The target was a minor tail protein from Caudoviricetes.

Target sequence: MAYNRPNIVSGVTRATKAFFDNLLDGIDEGIAGDGTVELGYAGSSAQQVVTSGDPTALDGCSITFATTDRPALVVARIPLLYAGGDVTGVIEISDGTNVRSSVMTVRGNYGCGEVAMRVPAGTASRTYTMRAWRAVGSANLEITPENPPSVRSIQAIEV

Starting binder sequence: MRVVLDLAGLSEAEQREIMRGLVEAYPNYERIFLSSSDDGVSIEFPDDDDIEVPDFLLELVARR

Structure prediction before any mutation:
């Protein structure tokens, strides 16, 4: 429940217990509101191989949420991938209408990827899906290979 | 560096081809971001890079 700030009128508003209790409640809510609000999280450690130049949805990496009075940041992460050869991949977040994409470069056959998308306040409920595709090269992209294990994820937090 | 293109209403396939063109034009960049929204398309490069917009993007904007 939102805090109801008292209406203070000089020479009229009285310093009562109820008045001060309300102010203390407001301070308590301000302190509590310093925490992060997570609107969604999904992830997977299962290896997924991407071989297509067309977007491939990454299994286990979709979240559904709406925003109301605050915007959100959606972050999609692949902490580890492996590719044999010189391939350039793309990781993206798609909401069905809008796409935010980022290049994934390969370094020493191991690499990582991250992309973030801002969702304005008042945005209707949508599903945000992490997808990947190969832009250049013919090597397979092994997303979150089993050895060493890692977790790919998509997360939304209020900002 | 951020470049904003007045390219609203692109399909996902069109947006993907723009991203492929960027990857091919800038093979040495580790990070290129492309965003599309109802307001248009924006492309972001690392802050300290001096980037020339590829001709294919300028031609695409001119046709729309």
């Amino acid at each position: 429940m939102a805090y109801n700030r008292p209406n203070i009128v000089s020479g009229v508003t009285r310093a009562t217990k109820a008045f001060f209790d309300n102010l203390l409640d407001g301070i308590d809510e301000g302190i509590a509101g310093d925490g992060t609000v997570e609107l969604g999280y999904a992830g997977s450690s299962a290896q997924q191989v991407v071989t297509s130049g067309d977007p491939t949805a990454l299994d286990g990496c979709s979240i559904t949420f709406a925003t109301t009075d605050r915007p959100a940041l959606v972050v999609a992460r692949i902490p580890l991938l492996y590719a044999g050869g010189d391939v350039t991949g793309v990781i993206e977040i798609s909401d069905g209408t809008n796409v935010r994409s980022s290049v994934m470069t390969v370094r020493g056959n191991y690499g990582c990827g991250e992309v973030a998308m801002r969702v304005p306040a008042g945005t209707a409920s949508r599903t945000y899906t992490m997808r990947a595709w190969r832009a250049v090269g013919s090597a397979n992209l092994e997303i979150t290979p089993e050895n060493p294990p890692s977790v790919r994820s998509i997360q939304a937090i209020e900002v | 560096m951020r470049v904003v293109l007045d390219l609203a209403g692109l399909s996902e396939a069109e947006q993907r081809e723009i991203m492929r063109g960027l990857v091919e034009a800038y093979p040495n960049y580790e990070r290129i971001f492309l965003s599309s929204s109802d307001d248009g398309v924006s492309i972001e490069f690392p802050d300290d890079d001096d980037i020339e917009v590829p001709d294919f993007l300028l031609e695409l904007v001119a046709r729309r």

Every structure and binding effect described here was computed, and none was measured.

Carrying S35G, the binder was predicted to interact with the target more weakly than the starting design, which served as the first running best. S35 lay in the binder's second strand and hydrogen-bonded to the target's R100. The mutant could not be placed on the target with confidence. Glycine has no side chain to make that bond and tends to destabilize strands, so either effect may have contributed. The replacement was dropped.

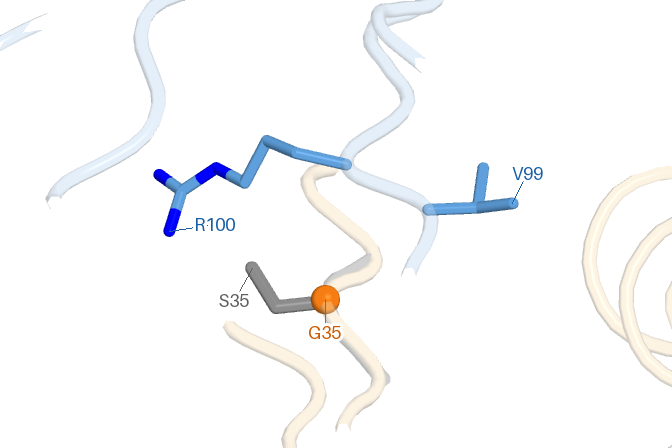
S35G laid onto the earlier design's pose near target V99 and R100, with the old side chain in gray, the new one in orange and target residues in blue. Each close-up shows one of several predicted models, with close polar atoms joined by dashes; a bond that most other predictions lack is treated as absent in the text.

The prediction for S36Q/D38L was that it weakened binding. Binder S36, in the same strand, had paired backbone to backbone with target V99, while D38, in a loop, had only grazed target T97 and N98. No reliable bound structure emerged for the mutant. A longer side chain at 36 may have disturbed the strand pairing, but its effect could not be separated from that of exchanging an acid for a hydrophobic leucine at 38. Neither replacement was kept.

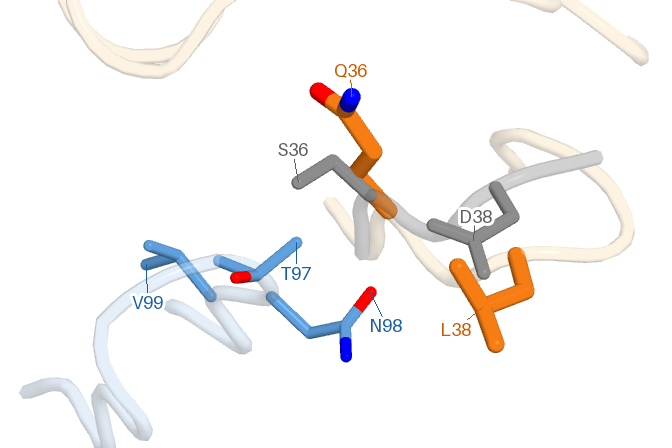
S36Q/D38L with target T97, N98 and V99.

Predicted affinity after E12D/R16N stood far above that of the running best. Both positions lay in the binder's first helix. E12 had formed a salt bridge with target R131. The shorter D12 kept it, added one with target R100, and hydrogen-bonded to R100 through its own backbone. R16 had rested against target D54, P55 and W133 and formed a salt bridge with D54. N16 stayed against P55 and W133 and hydrogen-bonded to R100 as well. Binder R20 took over the salt bridge with D54, while losing its hydrogen bond to the backbone of target A135.

A plausible reading was that a short acid and a neutral amide suited this arginine-rich patch, and that removing the positive charge at 16 let the helix engage R100. The replacements arrived together, so neither could be credited alone. Both were carried forward in the new running best.

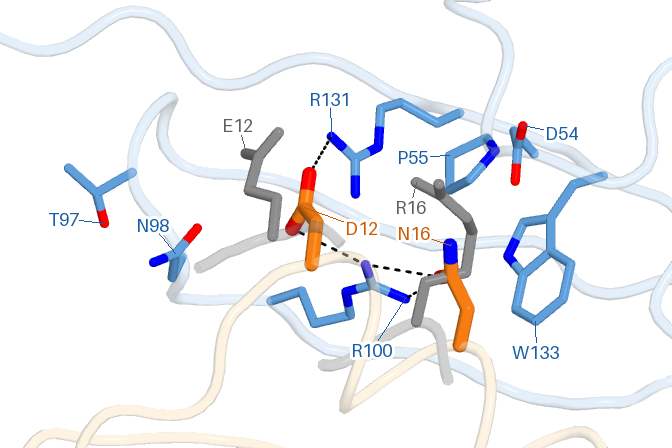
E12D/R16N with target residues including D54, P55, R100, R131 and W133.

With E24N, the binder formed a modelled interaction that roughly matched that of the running best. This position in the first helix made only glancing contact with target V136, whether it held glutamate or asparagine. Removing the charge and shortening the side chain apparently mattered little at the rim of the interface. E24 was retained.

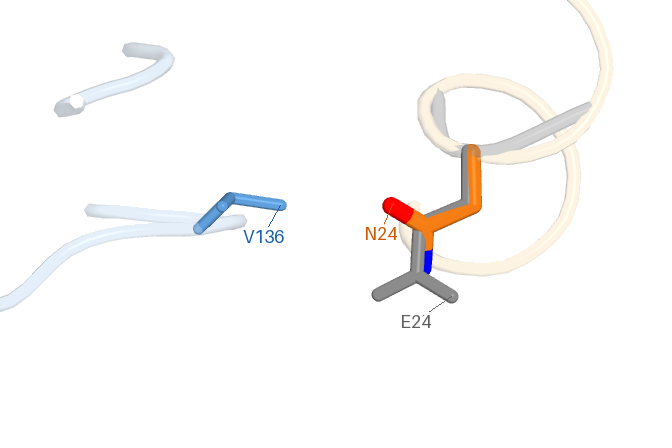
E24N beside target V136.

Y26F was expected to strengthen binding. Binder residue 26 sat in a loop and hydrogen-bonded to target R107 through its backbone, both before and after the replacement. The contacts therefore did not explain the gain. Phenylalanine keeps the aromatic ring of tyrosine without the hydroxyl, which may have helped the loop settle against the rest of the binder. Y26F joined E12D/R16N in the running best.

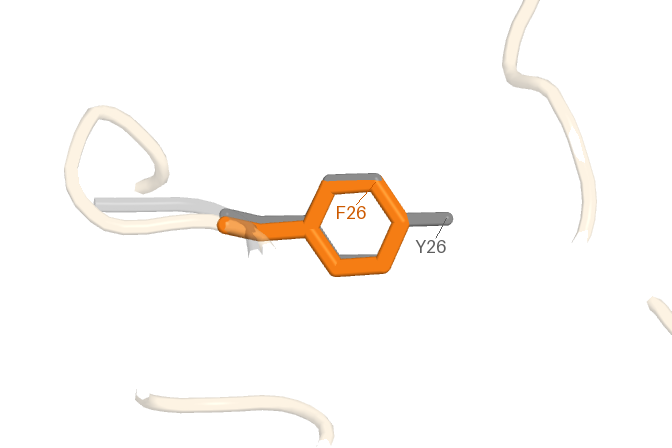
Y26F, with no target residue close enough to be drawn.

Computed affinity after S36A fell far below that of the running best. In that design the binder's second strand sat one residue further along the target strand than it had at the start, so that S36 paired backbone to backbone with target R100. Its side chain also hydrogen-bonded to the backbone of target N98 and R100. A36 lost all these bonds and merely brushed target V99, R100 and S101.

Binder Q15 gained a hydrogen bond to target R100, and binder V23 gained contact with target V136, but these did not compensate. Alanine is serine without its hydroxyl, which suggested that this small polar group anchored the end of the strand pairing. That reading also fitted the earlier setback with the much longer glutamine. S36 stayed.

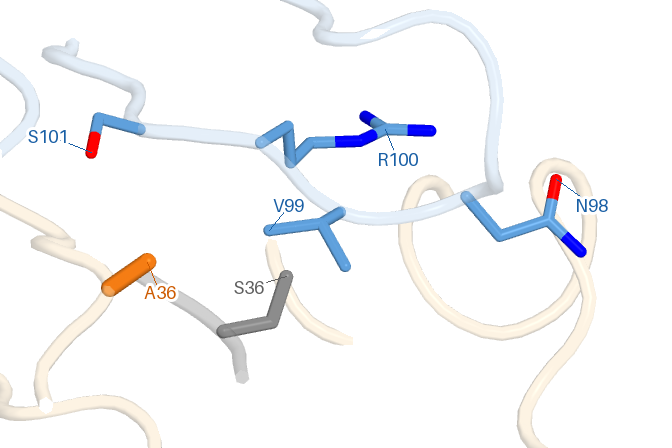
S36A with target N98, V99, R100 and S101.

Carrying L10E/F33I, the binder was predicted to hold the target far more weakly than the running best did. Binder position 10, in a loop, had only marginal contact with target N98 in either form. Position 33, in the second strand, lay against target V103 as both phenylalanine and isoleucine. The binder's helix even gained contacts: M19 with target V103, V23 with target V136, and R20 with the backbone of target A135.

These changes did not account for the loss. Isoleucine may have covered the target less well than the broad ring, or a charge in place of L10 may have unsettled the binder's own fold. Both replacements were discarded.

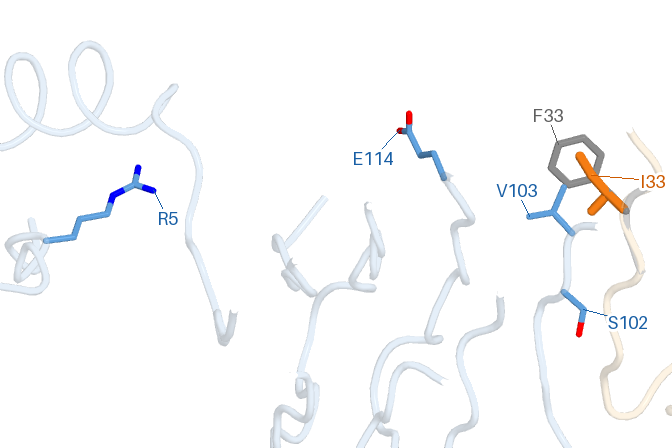
F33I with target R5, S102, V103 and E114.

The prediction for P27Q was a large loss of binding. P27, in the binder loop after the first helix, had made only slight contact with target R107, yet the mutant had no dependable placement on the target. So light a contact could hardly explain the result. Proline restricts the backbone, and it may have held the loop in the shape that let its neighbours bond to R107. The proline was kept.

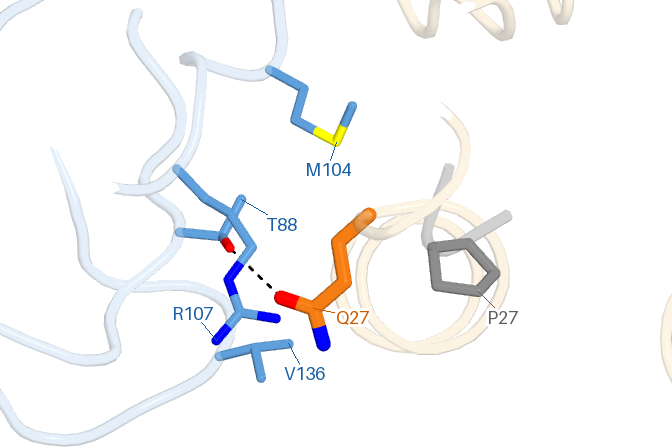
P27Q with target T88, M104, R107 and V136.

Modelled affinity after P27Y lay far below that of the running best. The proline's light touch on target R107 again gave way to an uncertain complex. A flexible amide and a large aromatic ring had now fared alike at this binder position, supporting the inference that the loop depended on proline's backbone geometry. P27Y was set aside.

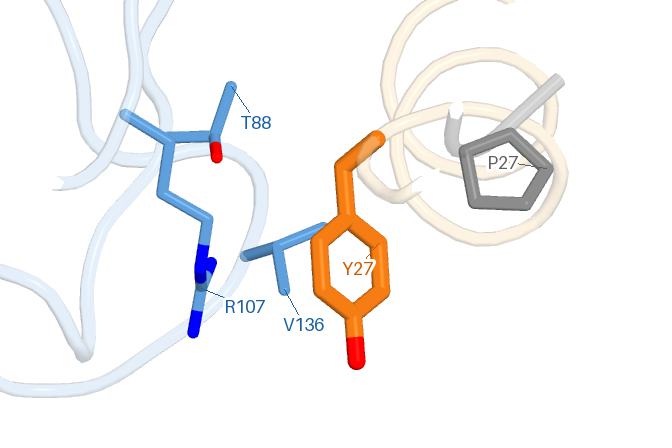
P27Y with target T88, R107 and V136.

With E30D, the binder's computed interaction was about as strong as that of the running best. This binder loop position skimmed target M104 and T105 with either acid. Binder R20 regained its hydrogen bond to the backbone of target A135, without an evident benefit. Side-chain length seemed to matter little here, and E30 remained.

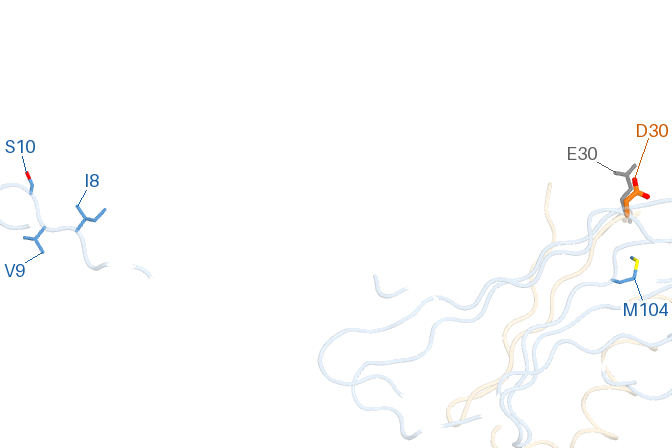
E30D with target I8, V9, S10 and M104.

E30Y/S37L was expected to weaken binding greatly. Binder E30 had lain at the fringe of target M104 and T105, and S37, in the second strand, at the fringe of target V99. The mutant yielded no trustworthy bound arrangement. Both replacements put bulky, more hydrophobic groups in place of polar ones, and leucine might have crowded the anchor at neighbouring S36. The weak original contacts did not show which was responsible, and neither was carried forward.

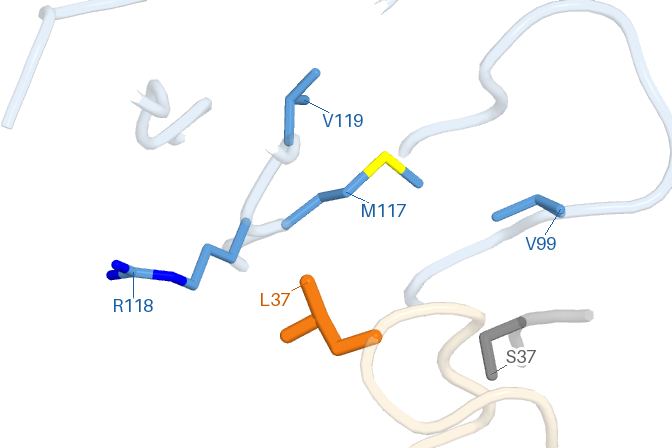
S37L laid onto the earlier design's pose, with target V99, M117, R118 and V119.

Predicted affinity after F26W/S36R stood far below that of the running best. Binder W26 lost the backbone hydrogen bond that F26 had made to target R107 and had no persistent target contact. Binder R36 lost the serine's side-chain and backbone bonds, and only grazed the target from N98 to S101. The losses spread: binder V23 and Y29 no longer bonded to R107, and binder R20 lost its salt bridge with target D54, although V23 gained contact with target V136.

The larger tryptophan may have displaced the loop, while arginine was probably too long to replace the serine hydroxyl and brought positive charge near target R100. Their separate contributions were unknown, and both were dropped.

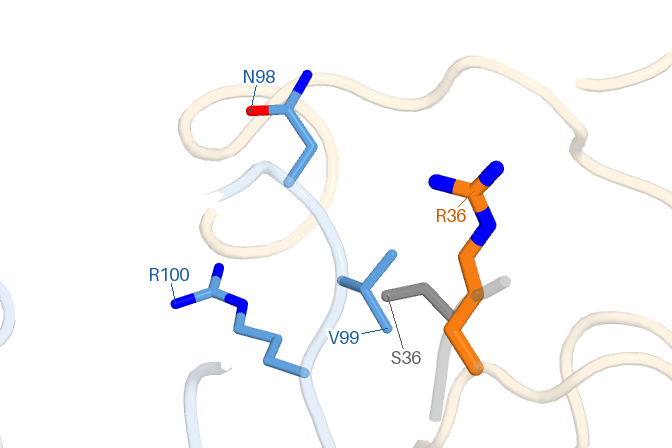
S36R with target N98, V99 and R100.

Carrying D12H, the binder formed a far weaker predicted interaction than the running best. Binder D12 had made salt bridges with target R100 and R131, along with its backbone hydrogen bond to R100. With histidine, the binding mode became uncertain. A bulkier side chain with no negative charge cannot form those salt bridges, which suggested that this site called for an acid. D12 was retained.

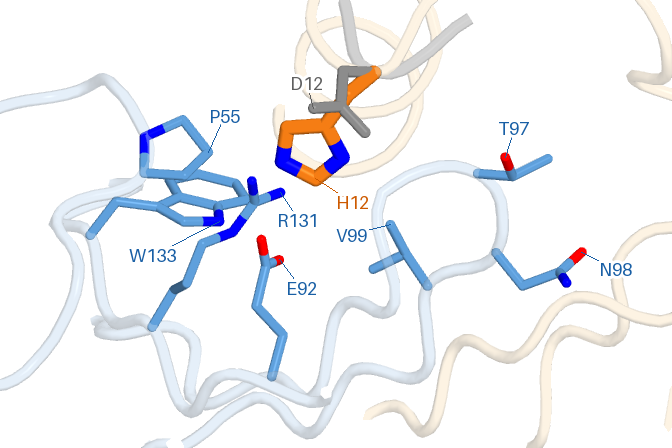
D12H with target residues including P55, T97, N98, R131 and W133.

The prediction for I32L/S37D was weaker binding. In the binder's second strand, L32 preserved both the backbone pairing and the side-chain contact that I32 had made with target M104. D37 lost the serine's faint contact with target V99. Elsewhere, binder Q15 gained a hydrogen bond to target R100, and binder V23 came against target V136.

Such small changes did not clearly explain the decline. Leucine and aspartate generally favor strands less than the residues they replaced, so the pairing strand may have become less stable. The running best was unchanged.

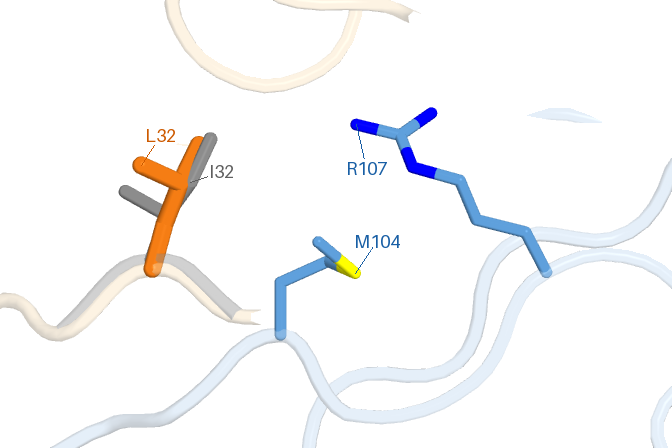
I32L with target M104 and R107.

Computed affinity after R20P/R31K dropped far below that of the running best. Binder R20 had hydrogen-bonded to the backbone of target G53, formed a salt bridge with D54, and lain across W133 and A135. Binder R31, in a loop, had been only loosely adjacent to target V103 and M104. The mutant could not be positioned reliably. Proline was the likelier cause, since it removes the arginine's charge and reach and tends to break helices, but the conservative R31K was not tested alone. Neither was kept.

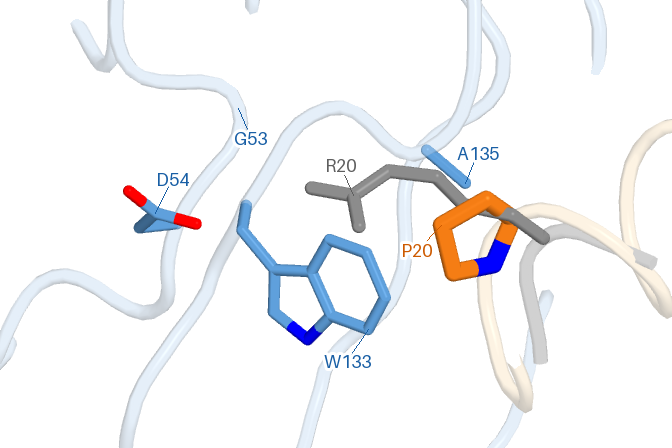
R20P laid onto the earlier design's pose, with target G53, D54, W133 and A135.

With D12Q/R20M, the binder's modelled interaction was far weaker than that of the running best. The replacements removed the charges through which the binder's helix had paired D12 with target R100 and R131, and R20 with target D54. No convincing complex resulted. Glutamine can still hydrogen-bond and methionine can still cover a hydrophobic surface, so the loss pointed to the importance of the charges, though it did not apportion the effect between them. Both original residues stayed.

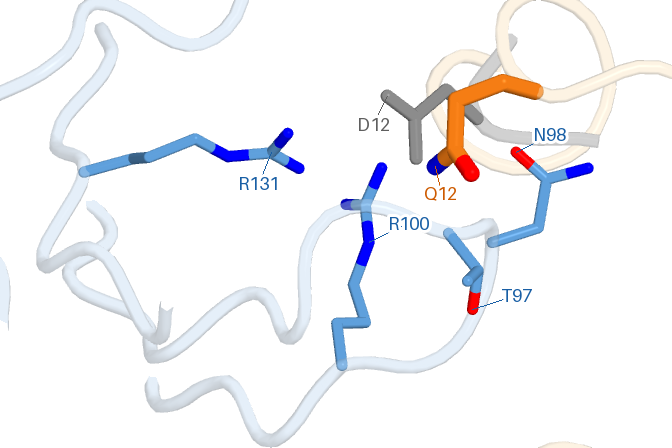
D12Q laid onto the earlier design's pose, with target T97, N98, R100 and R131.

E30Q was expected to leave binding about unchanged. Binder Q30 kept the glutamate's light contact with target M104 and T105 and extended it to V106 and R107, while binder M19 gained contact with target M104. Together with E30D, this suggested that position 30 accepted similar polar side chains with or without a charge. E30 remained in the running best.

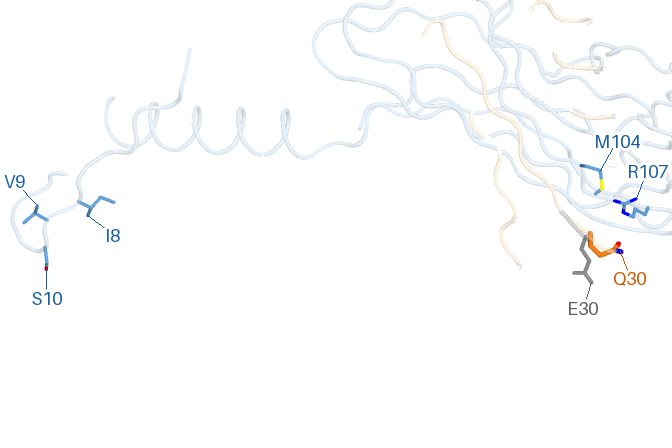
E30Q with target I8, V9, S10, M104 and R107.

Predicted affinity after F26P/I32V stood far below that of the running best. Binder F26 had supplied a backbone hydrogen bond to target R107, and binder I32 had paired with and rested against target M104. The mutant's position on the target was left unresolved. Proline may have distorted the loop and removed support from the aromatic ring, while the shorter valine may have covered M104 less well. The two effects could not be separated, and both replacements were discarded.

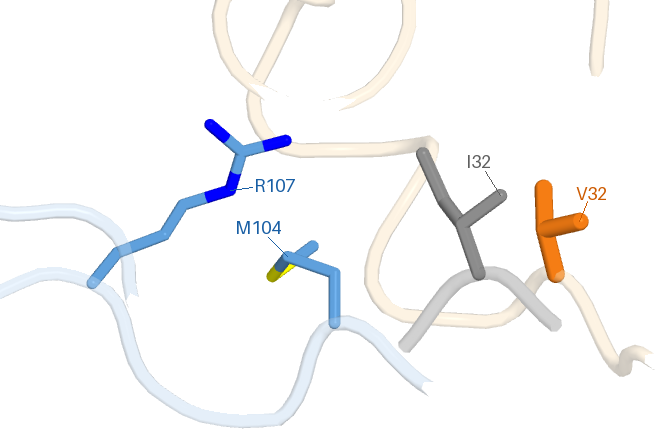
I32V laid onto the earlier design's pose, with target M104 and R107.

The best design overall carried E12D/R16N/Y26F. It was predicted to bind far more strongly than the starting design, and its interface was modelled with confidence.

Final binder sequence: MRVVLDLAGLSDAEQNEIMRGLVEAFPNYERIFLSSSDDGVSIEFPDDDDIEVPDFLLELVARR

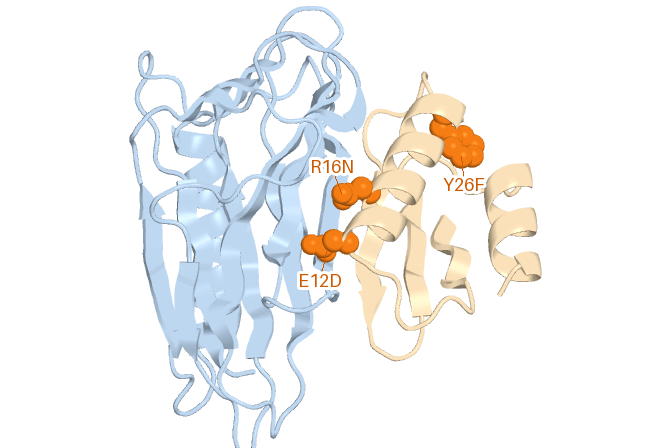
The whole final complex, with the target in pale blue, the binder in pale orange and the side chains that differ from the start as orange spheres.

The predictions favored a binder that met this target with a helix, a loop and a paired strand. On the helix, they favored a short acid at 12 for target R100 and R131, together with a neutral amide at 16 against target P55, W133 and R100. Arginine at 20 served target G53 and D54. Binder Q15 also engaged target N98 and R100, and the hydrophobic M19 and V23 covered target V90, W133, T88 and M104, although these three binder positions were never varied.

In the binder's loop, the predictions favored phenylalanine at 26 and proline at 27, with the backbones of residues 23, 26 and 29 bonding to target R107. In the strand, binder I32, L34 and S36 paired with target M104, S102 and R100, while binder F33 and S35 lay against target V103 and S101. The clearest preference there was for the small hydroxyl side chain of serine at 36.

Binder positions 24 and 30 tolerated modest polar replacements without a predicted gain. The predictions argued against removing the acid at 12, replacing P27 or S36, or putting glycine at 35. They also disfavored the combinations that removed the charge at 20, put tryptophan or proline at 26, or altered the strand at 32, 33 or 37, though those replacements were never assessed singly.